# A nanobody against a DUF4440 protein

The target is a DUF4440 domain-containing protein from Actinomycetota. The site runs across helices near its N-terminus, the proline-containing loop between them, and a second loop that leads into a strand.

Target sequence: MTDQITAELRALEPLFHVVPAASPREHVSELIADDFWEIGASGAIYSRDAVIDALAERGATPNDANWEVSDFAARELAPELWLVTYQLVQDAGRTSRRTTIWRRTDGRWVAEFHQGTLI

Starting nanobody (VHH): QLQLVESGGGLVQPGGSLRLSCAASGFSSDADWDAWVRQPHGKGLEYIATIIPIVNLTWYSDSVKGRFTISRDNAKNTLYLQMNSLKPEDTAMYYCARLSEDNTGRYSEYKGQGTQVTVSS

Structure prediction before any mutation:
Amino acid sequence: MTDQITAELRALEPLFHVVPAASPREHVSELIADDFWEIGASGAIYSRDAVIDALAERGATPNDANWEVSDFAARELAPELWLVTYQLVQDAGRTSRRTTIWRRTDGRWVAEFHQGTLI
Amino acid sequence: QLQLVESGGGLVQPGGSLRLSCAASGFSSDADWDAWVRQPHGKGLEYIATIIPIVNLTWYSDSVKGRFTISRDNAKNTLYLQMNSLKPEDTAMYYCARLSEDNTGRYSEYKGQGTQVTVSS
């Protein structure tokens, strides 16, 4: 049960990184809560619409970006509310710690908040 | 070696049906983001359908919603696109794409070489 939820949330985290070209705006918006916001790894603040717009621009273009996830953990904070944490290594060795808050609403996961921190 | 190979394209009359297949080999993850993307001749890529099997999430563009169905048979590691009520504007090269994680936690996007669908008017 916890292992299944961890696997589901791990499968959803690519949403925040270099999402495949096959992730159109409408698909991405279903995974992001109406009041979502993000702190980028640099400390910049992004609104829901800014994040969705950025991902939609990449959705029709193939890319070769690679990244590596380690130390992935998921912990229930309250019923249907989960904290995900992990380390992300991106191109050129750019390393950050990531935090996402996920809520399950009507049987679907939506992200409430995402933050990266450069290390 | 990791590969995606599309098949099932061809020539079909308007109103007809086709089923595209995308055979995947060498992949070890079940937590993939799979998609069908098409490119009409001389035009850009158009995203048409996505599936994230582990959370049973599918999405369709407005241009194909109600006519196309994406599915995945995990046992056969094969992605499908059932295309019904085909129209001349569906004529394009069709590609499958997959975002997948390897056993070291490294994510990469893979795309096949494509299969041509031609709907004659």

Numbering is sequential along each chain and follows no antibody scheme. Residues belong to the binder unless marked as the target's. All structures and outcomes here come from comparing computer predictions, and none is measured. Each round makes two substitutions in the running best, which is replaced only when a variant ranks higher.

## The helical face and the strand edge

Round 1 combines I52E and Y107W. I52 rests against target H27, while Y107 contacts target P14, W67 and V69 and pairs its backbone with that of W67. The calculation strongly disfavors the variant. No reliable binding geometry emerges, so any reason is tentative, but placing a charge at a nonpolar contact may be costly.

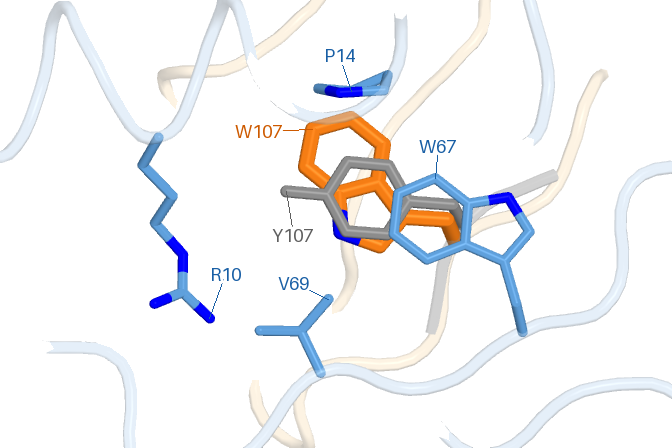
Y107W near target R10, P14, W67 and V69, with the old side chain in gray, the new one in orange and target residues in blue. Dashes in these pictures mark polar contacts in a single prediction; the discussion ignores those that don't recur across predictions.

Round 2 makes I52H, again beside target H27, and V55I, where valine touches target E8 and L12. Computed binding drops sharply. Once more the binder cannot be placed with confidence. Both variants so far put a more polar residue at 52, which suggests a preference for isoleucine, although neither isolates that change.

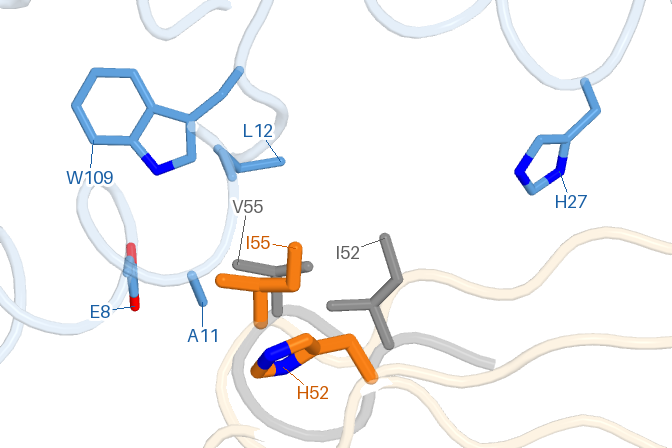
V55I and I52H among target E8, A11, L12, H27 and W109.

Round 3 pairs A35M with E101L. A35 only grazes target A22, and E101 forms a salt bridge with target R10. The pair is predicted to stabilize the complex, and both substitutions enter the running best. M35 reaches target P20, while L101 keeps contact with target R10 without the charge pairing. Elsewhere, W59 shifts onto target L31 and the Y60 backbone gains a hydrogen bond to target H27. Methionine plausibly fills space that alanine leaves empty, but either substitution could contribute.

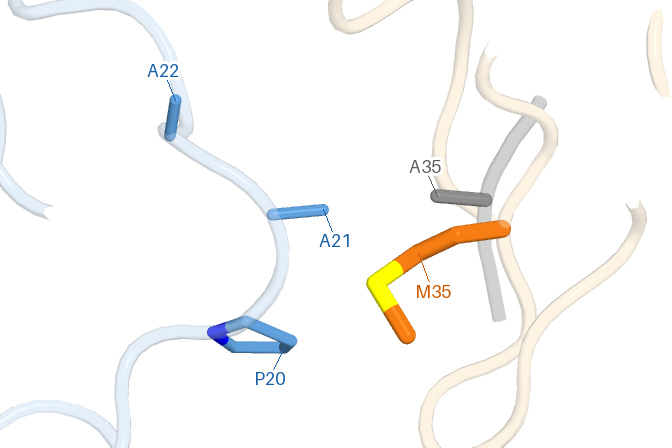
A35M beside target P20, A21 and A22.

## The two flanks of the site

Round 4 tests W59Y and G105A. W59 lies against target H27 and L31 and hydrogen-bonds to target E30, and G105 shares a backbone hydrogen bond with target V69. The change is expected to reduce affinity. A105 preserves the backbone bond, whereas Y59 touches target H27 and E30 but loses the hydrogen bond and the contact with target L31. The smaller ring probably cannot span the patch that the indole covers.

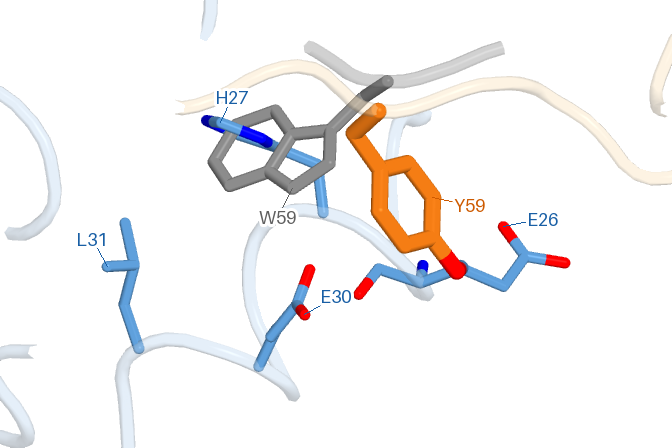
W59Y with target E26, H27, E30 and L31.

Round 5 introduces T104S and Y107W. T104 just brushes target V69, and Y107 sits against target P14, W67 and V69. Computed binding is essentially unchanged, so the running best stays. S104 remains marginal, while W107 contacts target R10, P14 and V69 and keeps the backbone bond to target W67. That tryptophan is tolerated here points to I52E as the likelier problem in round 1.

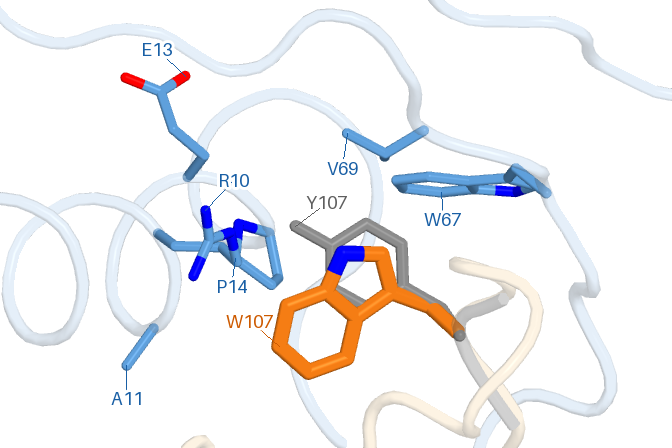
Y107W surrounded by target R10, P14, W67 and V69.

In round 6, L101E replaces the leucine resting on target R10, and Y107A removes the ring that meets target P14, W67 and V69. The calculation shows no clear preference. E101 recovers its salt bridge, and A107 still touches target W67 and bonds to its backbone. Main-chain pairing may therefore matter more at 107 than the ring does. The result also hints that M35 accounts for the gain in round 3, unless the two substitutions here offset each other.

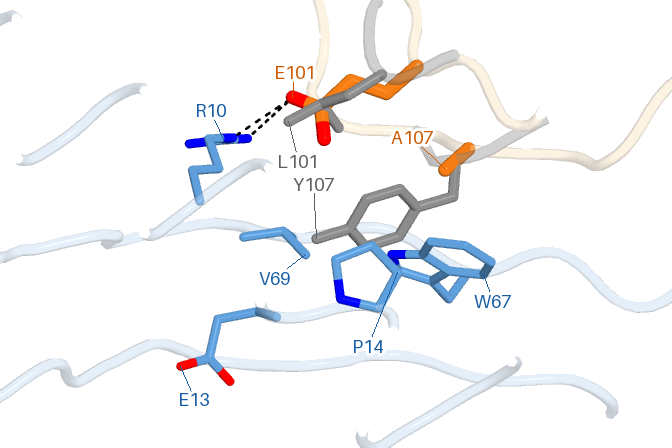
Y107A and L101E near target R10, P14, W67 and V69.

Round 7 combines the same Y107A, beside the target strand, with I54Y, where isoleucine lies on target A7 and E8. The variant is predicted to destabilize the complex. The binder shifts: Y54 makes a backbone hydrogen bond to target Q4, the A107 backbone pairs with target A65, and G105 pairs with target W67. Since A107 is tolerated in round 6, the bulky ring at 54 may be what pushes the pairing out of register.

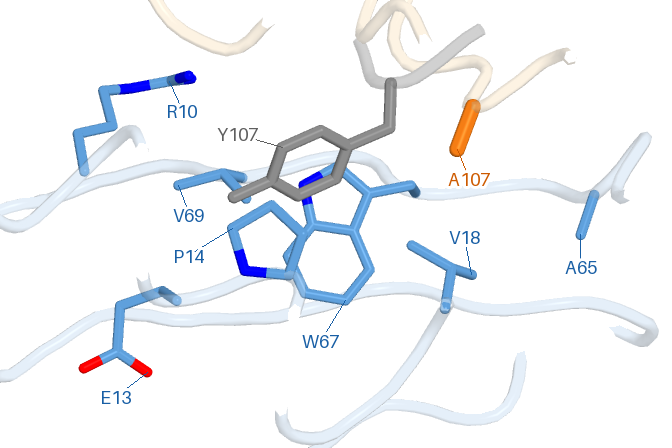
Y107A with target P14, V18, A65, W67 and V69.

Round 8 makes I54R and W59H. I54 contacts target A7 and E8, and W59 engages target H27, E30 and L31. Computed binding goes down steeply. R54 keeps the old contacts and adds target A11, but H59 retains only target H27. Reduced coverage at 59 is a plausible cause, and confining a charged arginine against the helix may add to the cost.

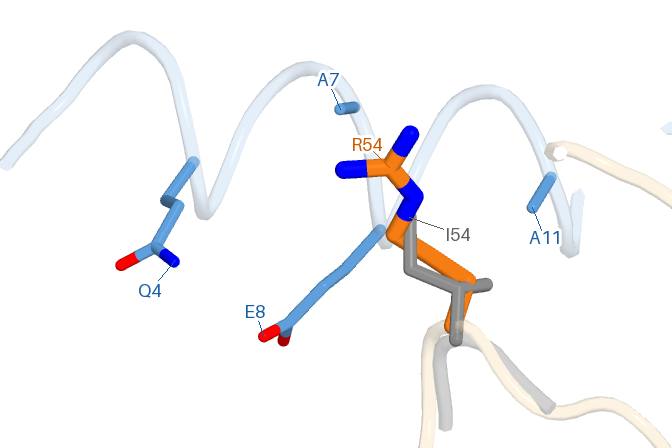
I54R against target Q4, A7, E8 and A11.

Round 9 brings together A31M and W59R. A31 touches target A11, while W59 spans target H27, E30 and L31. This pair is disfavored by the calculation. M31 extends to target A7 and R10, and R59 forms a salt bridge with target E30 but leaves target H27 and L31. A surface salt bridge competes with water, so it may be poor compensation for lost aromatic packing.

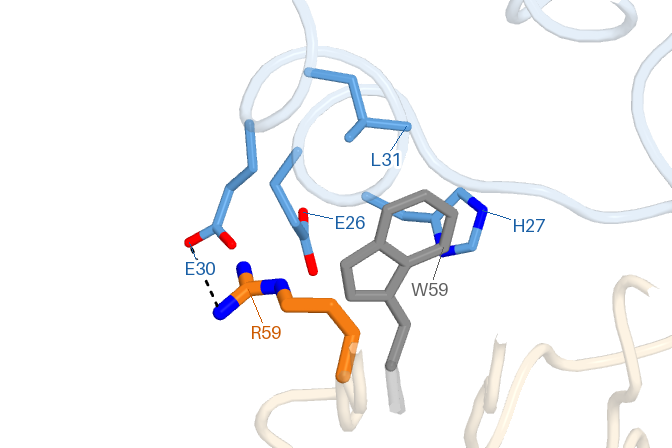
W59R beside target E26, H27, E30 and L31.

## The central patch and neighboring loops

Round 10 tests W33Y with L57Q. W33 hydrogen-bonds to the backbone of target A11 and contacts target L15 and P20, and L57 touches target L31. A large reduction in affinity is expected. Y33 keeps only target P20, while Q57 turns to target R108 and the backbone of target W109. The bond between G105 and target V69 also disappears. More polar side chains at these two positions seem to unsettle the wider interface.

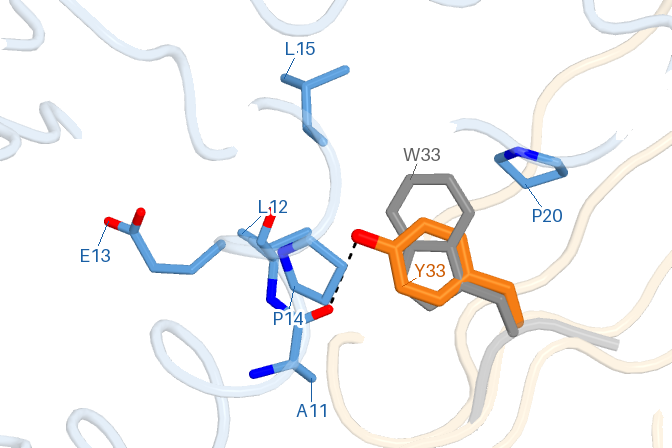
W33Y among target A11, L12, P14, L15 and P20.

Round 11 makes G105L and E109M. G105 pairs with the backbone of target V69, and E109 contacts target V18 and P62 and hydrogen-bonds to the backbone of target N63. Predicted stability stays about level. L105 keeps the main-chain bond, and M109 lies against target P20 and P62. Glycine appears unnecessary at 105, and packing against the prolines may make up for the hydrogen bond lost at 109.

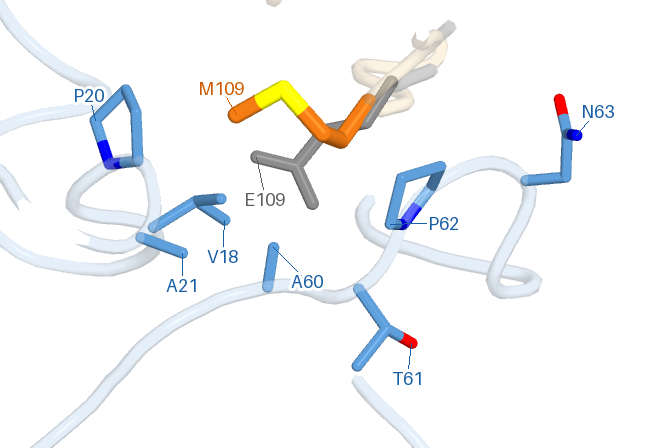
E109M near target V18, P20, P62 and N63.

Round 12 pairs W33M with G105H, changing the indole that meets target A11, L15 and P20 and the glycine bonded to target V69. Computed binding goes down. H105 maintains the backbone bond, but M33 touches only target L15, and W59 loses target L31. Because the pairing at 105 survives, the thinner contact at 33 is the more likely cause, though histidine is not cleared.

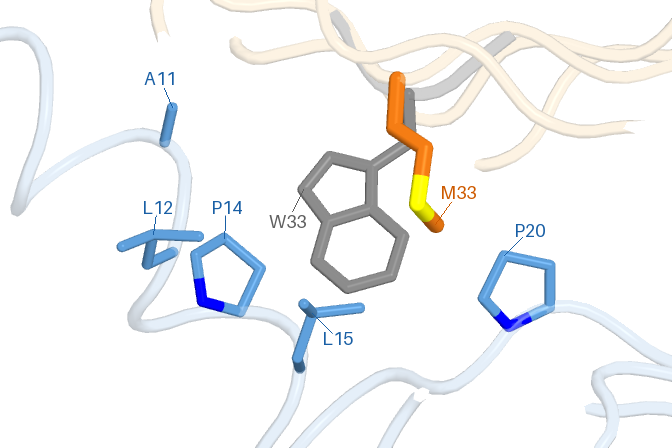
W33M with target A11, L12, P14, L15 and P20.

Round 13 introduces L101F and Y107F. L101 leans on target R10, and Y107 on target P14, W67 and V69. The pair is neither favored nor disfavored by the calculation. F101 adds target P14 and V69, while F107 contacts target P14 and V18 and keeps its backbone bond. E109 loses its hold on the target loops, so gains and losses may cancel.

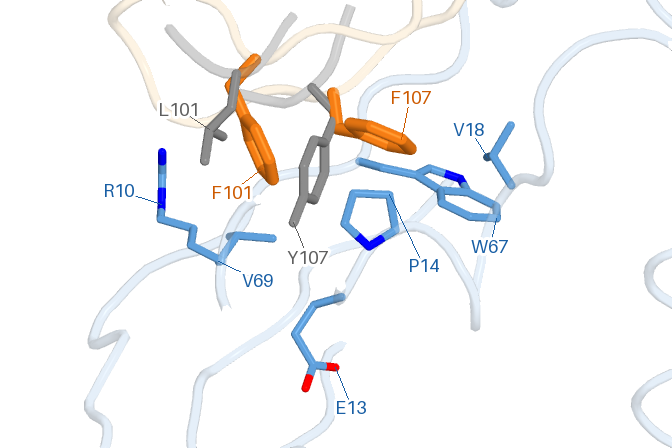
Y107F and L101F among target R10, P14, V18, W67 and V69.

Round 14 combines W33V and Y107M, replacing the tryptophan at target A11, L15 and P20 and the tyrosine at target P14, W67 and V69. Expected affinity is about the same. V33 touches only target L15, while M107 contacts target P14, H17 and W67 with its backbone bond intact. Tryptophan at 33 is thus not indispensable. Valine gives up the same contacts as methionine in round 12, so those losses alone cannot explain the outcomes. M107, or new contacts from L101 to target P14 and V69, may compensate.

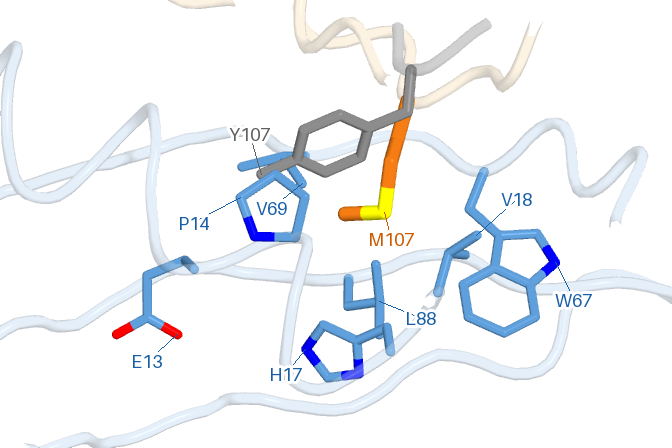
Y107M beside target P14, H17, W67 and V69.

## Across the helices, strand and loop rim

Round 15 makes I54N and W59K. I54 sits on target A7 and E8, and W59 meets target H27, E30 and L31. The substitutions are predicted to destabilize the complex greatly. There is no dependable pose from which to read contacts. Exchanging hydrophobic side chains for polar ones at both positions probably weakens the hold on the helices, in keeping with the other variants at 54 and 59.

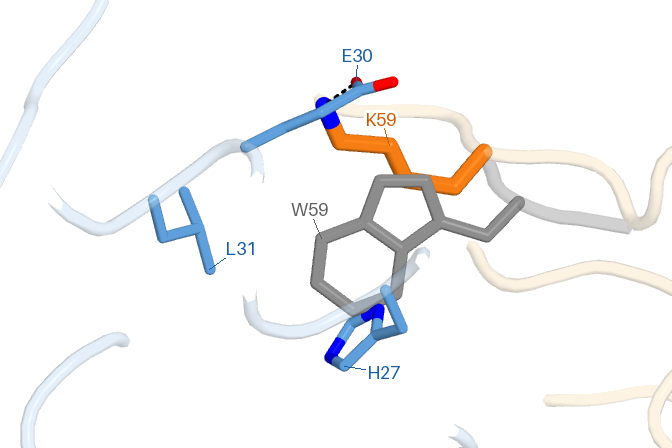
W59K near target H27, E30 and L31.

Round 16 tests W33D and Y107F. W33 faces target A11, L15 and P20, and Y107 faces target P14, W67 and V69. The calculation disfavors this pair by a wide margin, and the binder's placement is uncertain. F107 is tolerated in round 13, so suspicion falls on aspartate, whose charge would be expensive to bury beside leucine and proline.

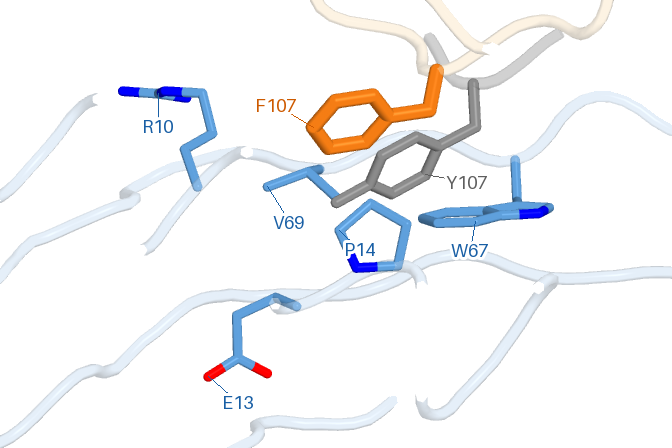
Y107F with target R10, P14, W67 and V69.

Round 17 pairs P53S with Y107L. P53 has no persistent contact with the target, and Y107 touches target P14, W67 and V69. Computed binding goes up, and both substitutions join the running best. S53 likewise makes no lasting contact, while L107 keeps target P14 and W67 and the backbone bond. W33 gains target L31, and L101 gains target V69 and a backbone hydrogen bond to target R10. The smaller leucine may let its neighbors settle closer, or removing proline may relax the loop around 53. The two effects cannot be separated.

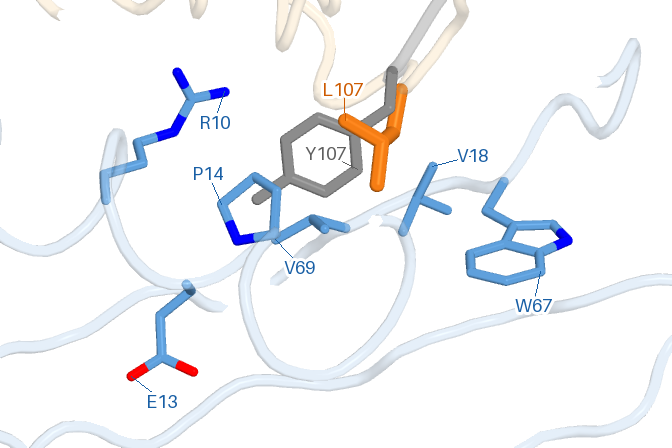
Y107L among target R10, P14, V18, W67 and V69.

Round 18 introduces W33K and E109L. W33 now contacts target L15, P20 and L31 and bonds to the backbone of target A11, while E109 meets target P62 and N63. The variant is expected to reduce affinity substantially. K33 scarcely reaches target P20, whereas L109 rests on that proline and pairs with the backbone of target A65. Since a nonpolar residue at 109 is tolerated in round 11, lysine in the hydrophobic center is the likelier cause.

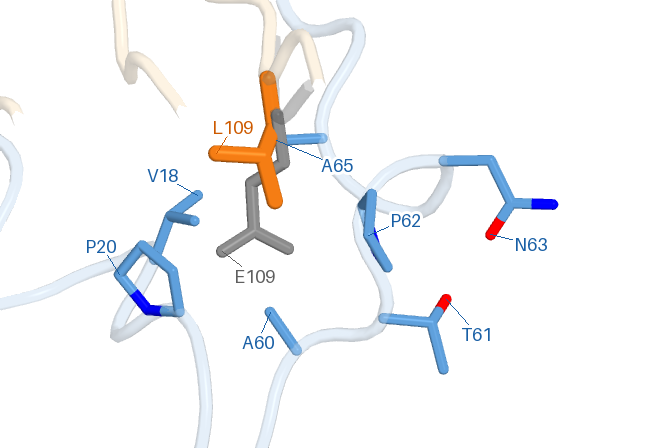
E109L near target P20, P62, N63 and A65.

## What this target wants from a binder

The overall best is the design from round 17, which carries A35M, P53S, E101L and Y107L. The calculation favors it strongly over the start, and its interface is predicted with confidence.

Final sequence: QLQLVESGGGLVQPGGSLRLSCAASGFSSDADWDMWVRQPHGKGLEYIATIISIVNLTWYSDSVKGRFTISRDNAKNTLYLQMNSLKPEDTAMYYCARLSLDNTGRLSEYKGQGTQVTVSS

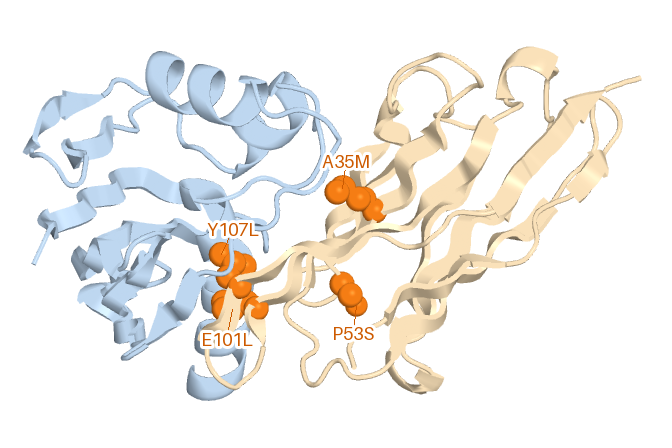
The whole final complex, with the target in pale blue, the binder in pale orange and the side chains that differ from the start as orange spheres.

The predictions favor hydrophobic coverage of the target's helices. W59 combines packing against target H27 and L31 with a hydrogen bond to target E30, and I54 and V55 cover target A7, E8 and L12. Every variant that replaces I52, I54 or W59 is disfavored, although each carries a second substitution. The best-supported choices are therefore branched aliphatic side chains at 52 and 54 and tryptophan at 59.

In the center, the predictions favor nonpolar side chains around target L15 and P20, supplied by W33, M35 and L99. Tryptophan at 33 also bonds to the backbone of target A11, though valine is tolerated alongside M107.

At the strand edge, the recurring feature is backbone pairing of 105 and 107 with target V69 and W67. Side chains have more freedom here and at 101 and 109, and the best design uses leucine at both 101 and 107. The predictions argue against charge at 33, polar replacements at 52 and 54, trading the indole at 59 for a smaller ring or a salt bridge, and changes that shift the strand pairing.